# Shaping a minibinder for the flagellar chaperone FliS

A tryptophan sits in a loop at this site on FliS, the flagellar secretion chaperone from Glutamicibacter, beside helices that offer leucines, a phenylalanine and a scattering of polar groups. The binder is a 70-residue miniprotein that lays two helices across this surface.

Target sequence: MNTAQKLAQLNREAILSASPATLLTMLYDRLLVDLNRARQAQQNGDWQEASENLVHAQAIITELDASLIDGQWDGSQGLRSLYAFLAQLLIDANIKRDAQQVAQAINLLEPLRTAWHEAAAAPAGSTERTIGEHLG

Starting binder: MSEEEKRKERIRKLKKYKAAALDFKKGYLKYAEDLKESGEISPEEAEALKEKMRRDHEKLVKGLENVLLN

Predicted starting complex, target first:
């Protein structure tokens, strides 16, 4: 199995075994990578690279929106509305070549990302704390 | 569109997206409660998630204000 096949298999296995919170954190982390690359590209005047990263970021927002199932989670309508706001902000940032609007999108995404990372980490953090506190 | 009309529109959008952020917070708080009720996390872990979400909600609201009012 070559390196590309190993990476594809590992990604599929992580997705299939991941909790809902873990899956969301993987998507948010990739989204922030794209946005940071786009912001840096815009600051350097690399408009094609910026657009490629912003288009990929918009595809991730579409995936996040598609992962919402109405009625299964009470906050889904609010989150879907926030995703629509972010998608429009990124479209505007690409058209206007505005790195500040990309930075604003990053700032809006960070509390969402933090919330899902905290949810994904909670069981592991509890186990480590309990072991350290009781038995020394 | 006049500057007054542009300002009123930004305030209307802010109200809309603050309501969306509140809806997300409420859903996340219920999600943390559901994890506790299913036994996936402890009561202490659920309360920690809820407190952190309340703080993250404040950051989200301030971010929306910054985009739409400034």
């Amino acid at each position: 199995m070559n390196t590309a096949q190993k990476l594809a298999q590992l990604n599929r296995e992580a997705i299939l075994s991941a909790s809902p919170a873990t899956l969301l954190t993987m998507l948010y982390d990739r989204l922030l990578v794209d946005l940071n690359r786009a912001r840096q590209a815009q600051q350097n005047g690399d408009w094609q690279e910026a657009s490629e990263n912003l288009v990929h970021a918009q595809a991730i927002i579409t995936e996040l929106d598609a992962s919402l199932i109405d009625g299964q989670w009470d906050g889904s309508q609010g989150l879907r509305s926030l995703y629509a706001f972010l998608a429009q902000l990124l479209i505007d940032a690409n058209i206007k070549r505005d790195a500040q609007q990309v930075a604003q999108a990053i700032n809006l995404l960070e509390p969402l990302r933090t919330a899902w990372h905290e949810a994904a980490a909670a069981p592991a953090g509890s186990t480590e704390r309990t072991i350290g506190e009781h038995l020394g | 569109m006049s500057e007054e009309e542009k300002r009123k529109e930004r305030i209307r959008k802010l109200k809309k997206y603050k309501a969306a952020a509140l809806d997300f917070k409420k859903g996340y708080l219920k999600y943390a409660e559901d994890l506790k009720e299913s036994g996936e996390i402890s009561p202490e872990e659920a309360e920690a998630l809820k407190e952190k979400m309340r703080r993250d909600h404040e950051k989200l609201v301030k971010g929306l204000e910054n985009v739409l009012l400034n």

The structures and binding changes described here are computed from predicted interfaces, not measured. Each round edits the parent sequence, meaning the best design so far.

## 1. A20D and L68F

What happens with A20D in the binder's first helix and L68F in its second? Predicted binding is much stronger, and both edits enter the parent sequence. D20 keeps alanine's contacts with target G78 and L82 and adds a hydrogen bond to S81, whose hydroxyl is a natural partner for a carboxylate. F68 rests against target F85, as leucine did. Binder K16 also gains a hydrogen bond to S81, and Y17 reaches L82. Neither edit can take the credit alone.

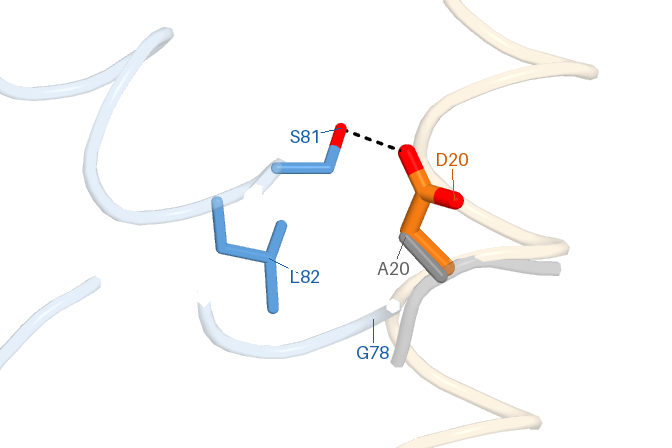
A20D beside target G78, S81 and L82, with the old side chain gray, the new one orange and target residues blue. Only one of the repeated predictions is pictured each time, with dashes for its possible hydrogen bonds; the text follows the consensus of the predictions, so the two can differ.

## 2. M53F

How does M53F, in the second helix, fare? It comes out far behind in the prediction. Methionine only grazes target A115, and the variant has no reliable docked arrangement. A rigid ring may not fit where a flexible chain does.

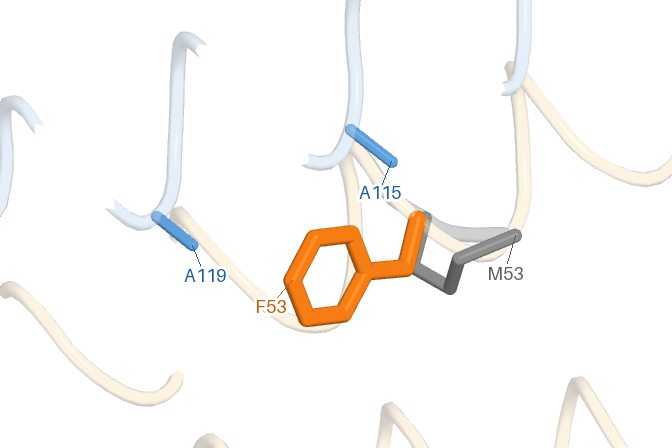
M53F, overlaid on the parent's pose, near target A115 and A119.

## 3. D23E

What does lengthening an acid in the first helix, through D23E, do? Predicted binding is much weaker. Aspartate hydrogen-bonds to the backbone of target G78, while glutamate touches that glycine without making the bond. The charge is unchanged, so reach and geometry are the likely issue.

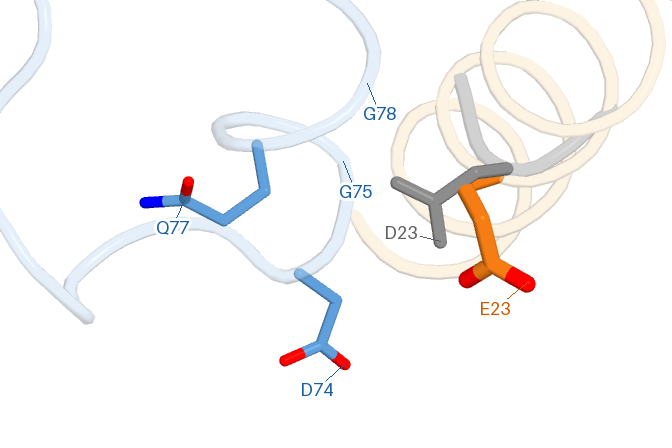
D23E with target D74, G75, Q77 and G78.

## 4. D20N and L60F

What follows from D20N in the first helix and L60F in the second? The pair is computed to be strongly unfavorable. In the parent, D20 bonds to target S81 and L60 lies against L108 and P111; the variant cannot be placed with confidence. Lost charge, added bulk or both could be responsible.

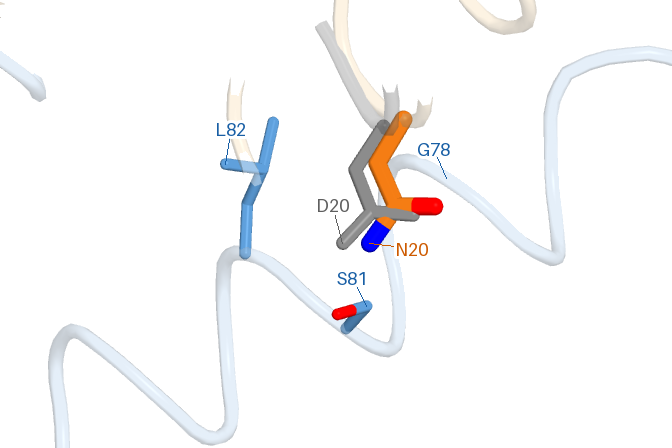
D20N, overlaid on the parent's pose, beside target G78, S81 and L82.

## 5. Y17L and D23H

How do two first-helix edits, Y17L and D23H, compare with the parent? They come out far behind in the prediction. Tyrosine spans target L82 and F85, whereas leucine keeps only F85. Histidine merely brushes D74, G75 and G78, giving up the backbone bond as glutamate did. Either loss could matter.

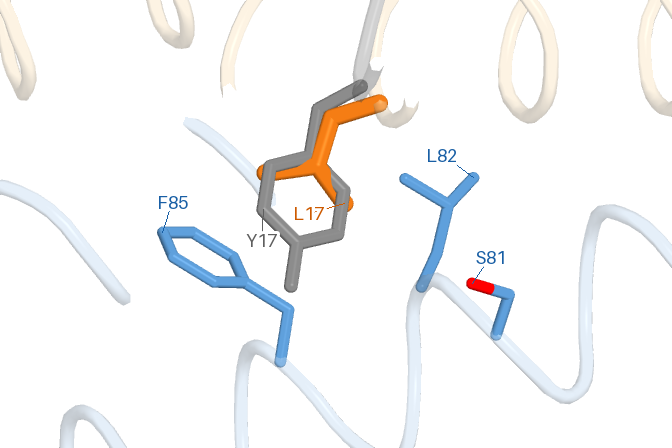
Y17L with target S81, L82 and F85.

## 6. N66Q

What about N66Q, near the end of the second helix? Predicted binding is weaker. Asparagine hydrogen-bonds to target Q104, but glutamine only skims Q104 and N107. The extra carbon probably moves the amide out of position.

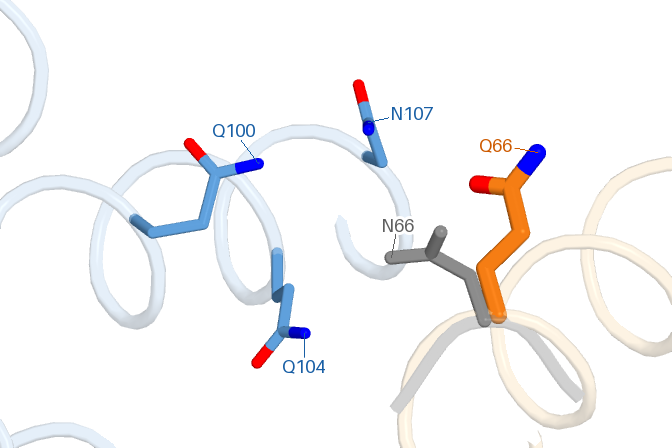
N66Q near target Q100, Q104 and N107.

## 7. F24Y and G27R

Where do F24Y and G27R, a turn apart in the first helix, leave the design? It falls far behind in the prediction, with no dependable binding arrangement. F24 normally nestles among target W73, L79, L112 and W116, and in the starting design the backbone of G27 bonds to W73. A hydroxyl may be unwelcome in that oily pocket, or arginine may crowd the loop.

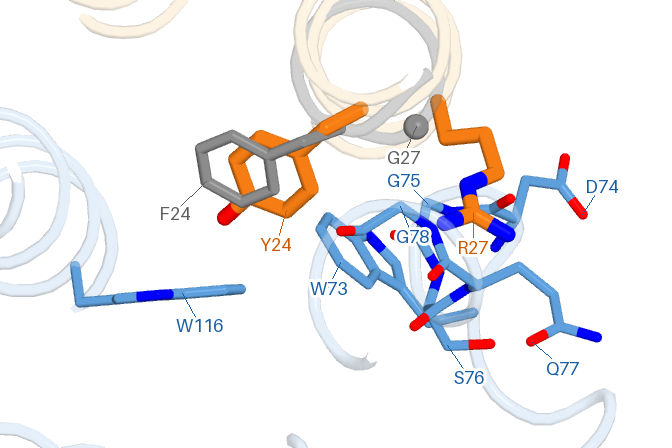
F24Y and G27R, overlaid on the parent's pose, near target W73, D74, G78 and W116.

## 8. Y31F and D56P

What comes of Y31F in the first helix with D56P in the second? The combination is computed to be unfavorable. Tyrosine barely meets target W73 and A119, while phenylalanine settles against T130 and I131. Proline retains aspartate's contacts with P111 and T114. Elsewhere, binder F24, L35 and E40 gain contacts, while I41 loses target A122 and L49 loses E118. These shifts do not clearly explain the result, though proline's tendency to disrupt helices may contribute.

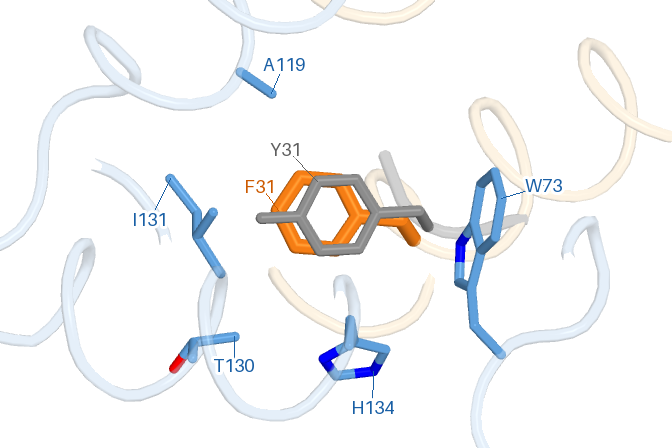
Y31F with target W73, A119, T130 and I131.

## 9. K52L and D56N

What if K52L and D56N remove two charges from the second helix? Predicted binding is much weaker. Leucine keeps lysine's contact with target E118 and adds T114. Asparagine gives up T114 but bonds to the backbone of P111, and binder Y17 loses target L82. The new contacts may not compensate for removing a positive charge beside E118, although the two edits cannot be separated.

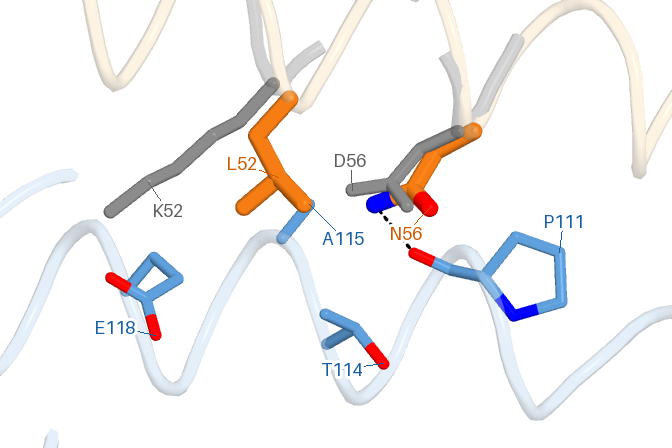
K52L and D56N with target P111, T114, A115 and E118.

## 10. F24K

How does the first helix respond to F24K? The edit is computed to be strongly unfavorable. Phenylalanine sits among target W73, L79, L112 and W116, and with lysine no trustworthy complex emerges. Replacing the ring probably sacrifices close packing, and burying a charge would add to the cost.

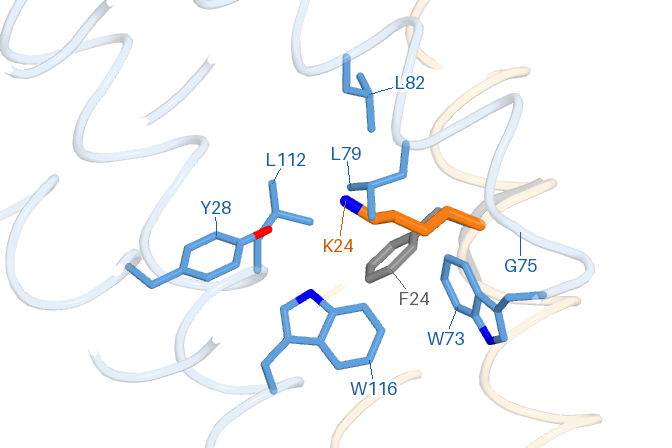
F24K, overlaid on the parent's pose, among target W73, L79, L112 and W116.

## 11. E40A and L60R

What is the effect of E40A in the binder's connecting loop and L60R in its second helix? The design comes out far behind in the prediction, and its placement is uncertain. E40 has only glancing contact with target P123, S126 and L135, whereas L60 presses on L108 and P111. Arginine on that nonpolar patch is the likelier problem, but it is not tested alone.

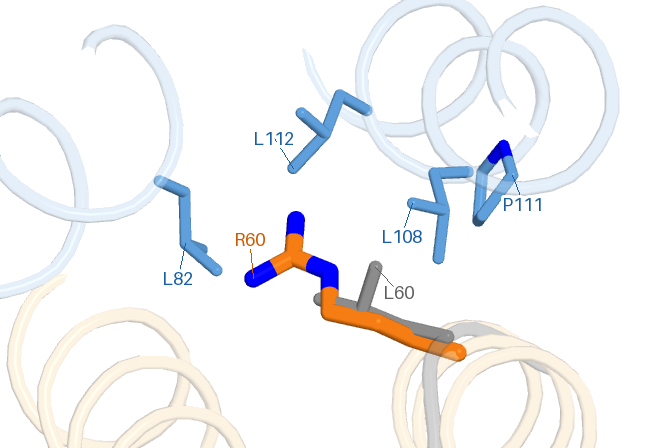
L60R, overlaid on the parent's pose, near target L108, P111 and L112.

## 12. D20Q

What does D20Q do in the first helix? Predicted binding is much weaker. Aspartate fits against target G78 and L82 while bonding to S81, and glutamine yields no convincing pose. Together with the earlier alanine and asparagine variants, this suggests a preference for a short acid.

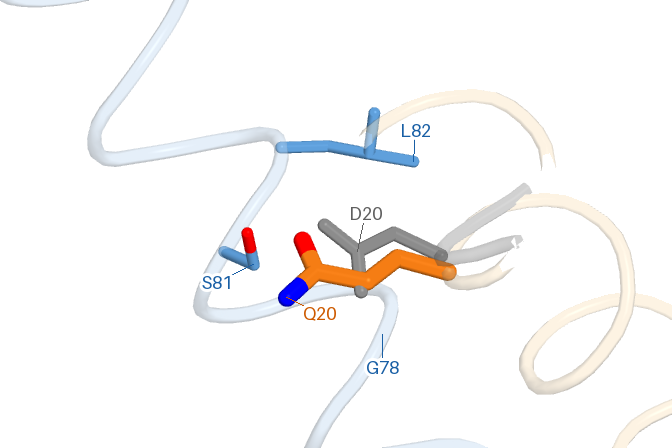
D20Q, overlaid on the parent's pose, beside target G78, S81 and L82.

## 13. D56A and L60A

What happens when D56A and L60A trim the second helix? The pair is computed to be strongly unfavorable, leaving no reliable pose. The original side chains cover target L108, P111 and T114 between them. Alanines suit a helix but probably leave this surface poorly filled.

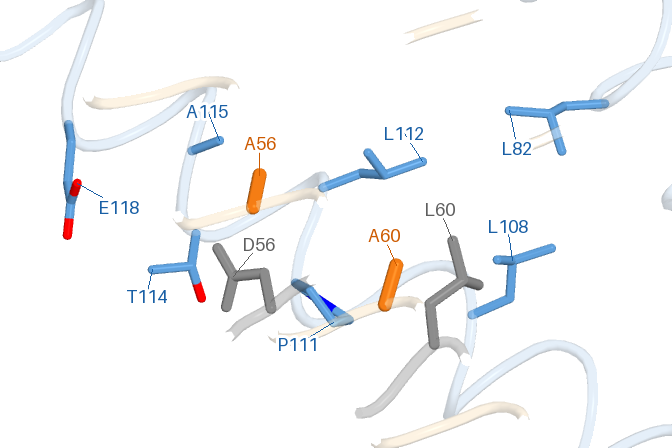
D56A and L60A with target L108, P111, T114 and A115.

## 14. F24L

How does F24L, which keeps this first-helix position nonpolar, fare? It comes out far behind in the prediction, without a confident placement. Hydrophobicity alone seems insufficient: the pocket formed by target W73, L79, L112 and W116 appears to need phenylalanine's broad, flat, unsubstituted ring.

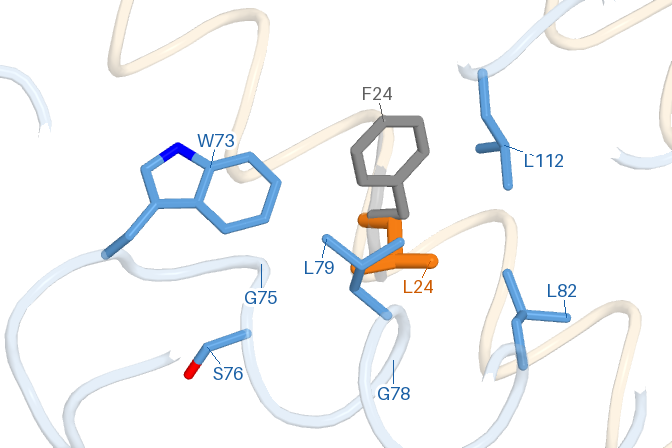
F24L, overlaid on the parent's pose, near target W73, L79, L82 and L112.

## 15. K52D

What follows when K52D reverses a charge in the second helix? Predicted binding is much weaker, and no dependable complex forms in the model. Lysine lies against target E118, which would tend to repel aspartate. Both replacements tried here are consistent with a preference for positive charge.

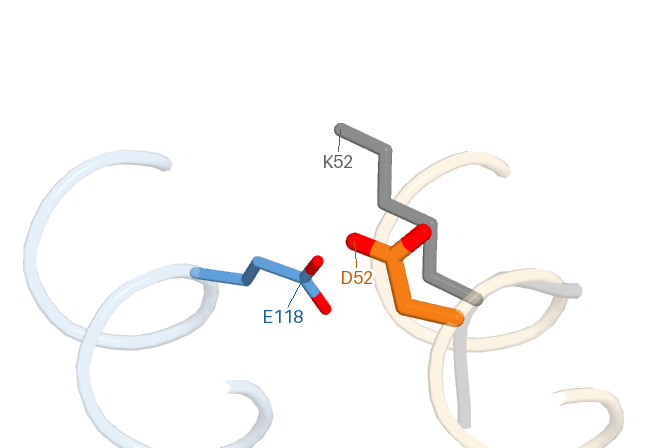
K52D, overlaid on the parent's pose, near target E118.

## 16. Y28M

What does Y28M bring to the first helix? It comes out ahead in the prediction and joins the parent sequence. Tyrosine touches target A115 and A119 and bonds to the A115 backbone. Methionine gives up that bond and A119, keeps A115 and reaches W73. Meanwhile binder F24 gains A115, and Y31 and M53 both gain A119. The flexible chain may let its neighbors settle closer, outweighing the lost bond.

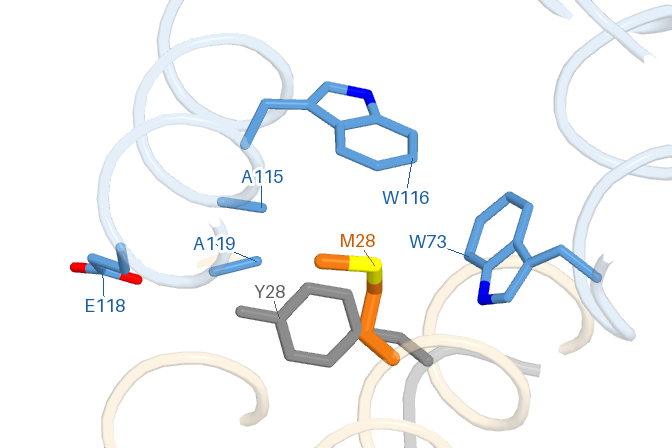
Y28M with target W73, A115, W116 and A119.

## 17. A21D

How about A21D, another first-helix edit? It is computed to be strongly unfavorable. Alanine only just reaches target L82, and the variant has no credible pose. Aspartate here would probably put a charge in tight, nonpolar surroundings, unlike neighboring D20, which has S81 as a partner.

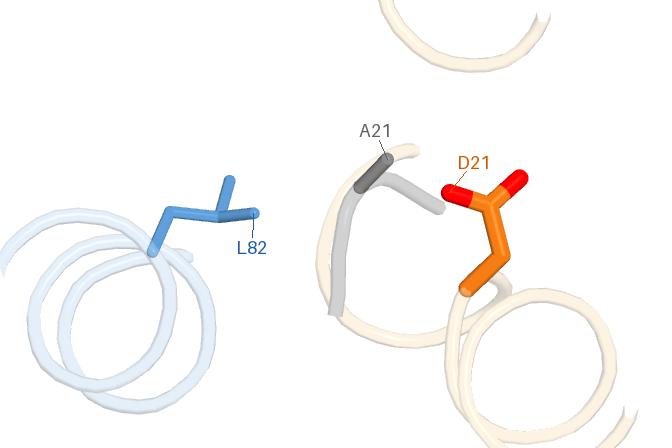
A21D, overlaid on the parent's pose, near target L82.

## 18. K25F and G63A

What results from K25F in the first helix and G63A in the second? Predicted binding is stronger, and both edits are kept. Lysine has no steady target contact, whereas phenylalanine rests on A115, which binder F24 now leaves. Glycine scarcely touches target L108, while alanine meets both N107 and L108 and generally steadies a helix. Either edit or both may supply the gain.

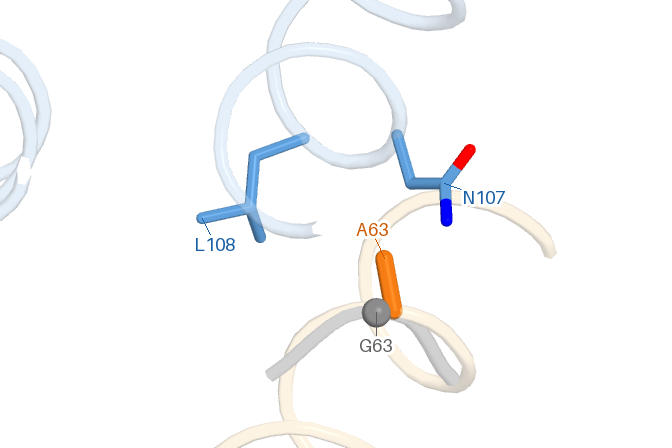
G63A beside target N107 and L108.

## What this target wants

The best design carries A20D, K25F, Y28M, G63A and L68F. It comes out far ahead of the start in the prediction, with a confidently modelled interface.

Final binder: MSEEEKRKERIRKLKKYKADALDFFKGMLKYAEDLKESGEISPEEAEALKEKMRRDHEKLVKALENVFLN

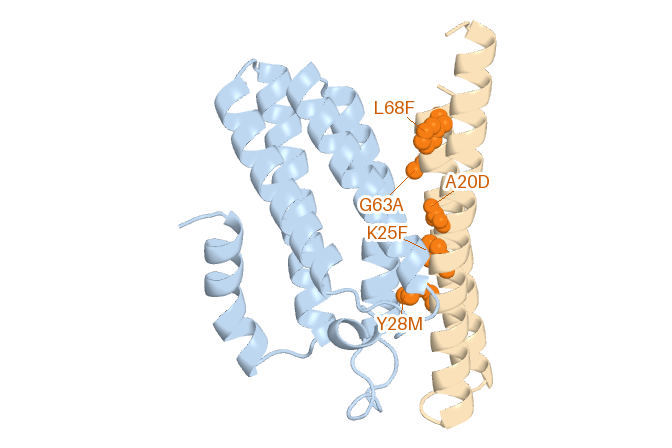
The final complex, with the target pale blue, the binder pale orange and side chains that differ from the start as orange spheres.

The predictions favor a nonpolar center built around binder F24, set among target W73, L79, L112 and W116, with flexible methionines at binder positions 28 and 53. The best design extends this packing with Y17 and F68 on target F85, F25 on A115, and L60 and A63 on L108, though those positions are tested only in paired edits.

Around that center, the model prefers short polar side chains with matching partners: binder D20 for target S81, D23 for the G78 backbone and, when tested, N66 for Q104. It also favors keeping binder K52 beside target E118.

The predictions argue against lengthening those short polar side chains, replacing F24, putting a rigid ring at binder position 53, or placing an acid at 21 or 52.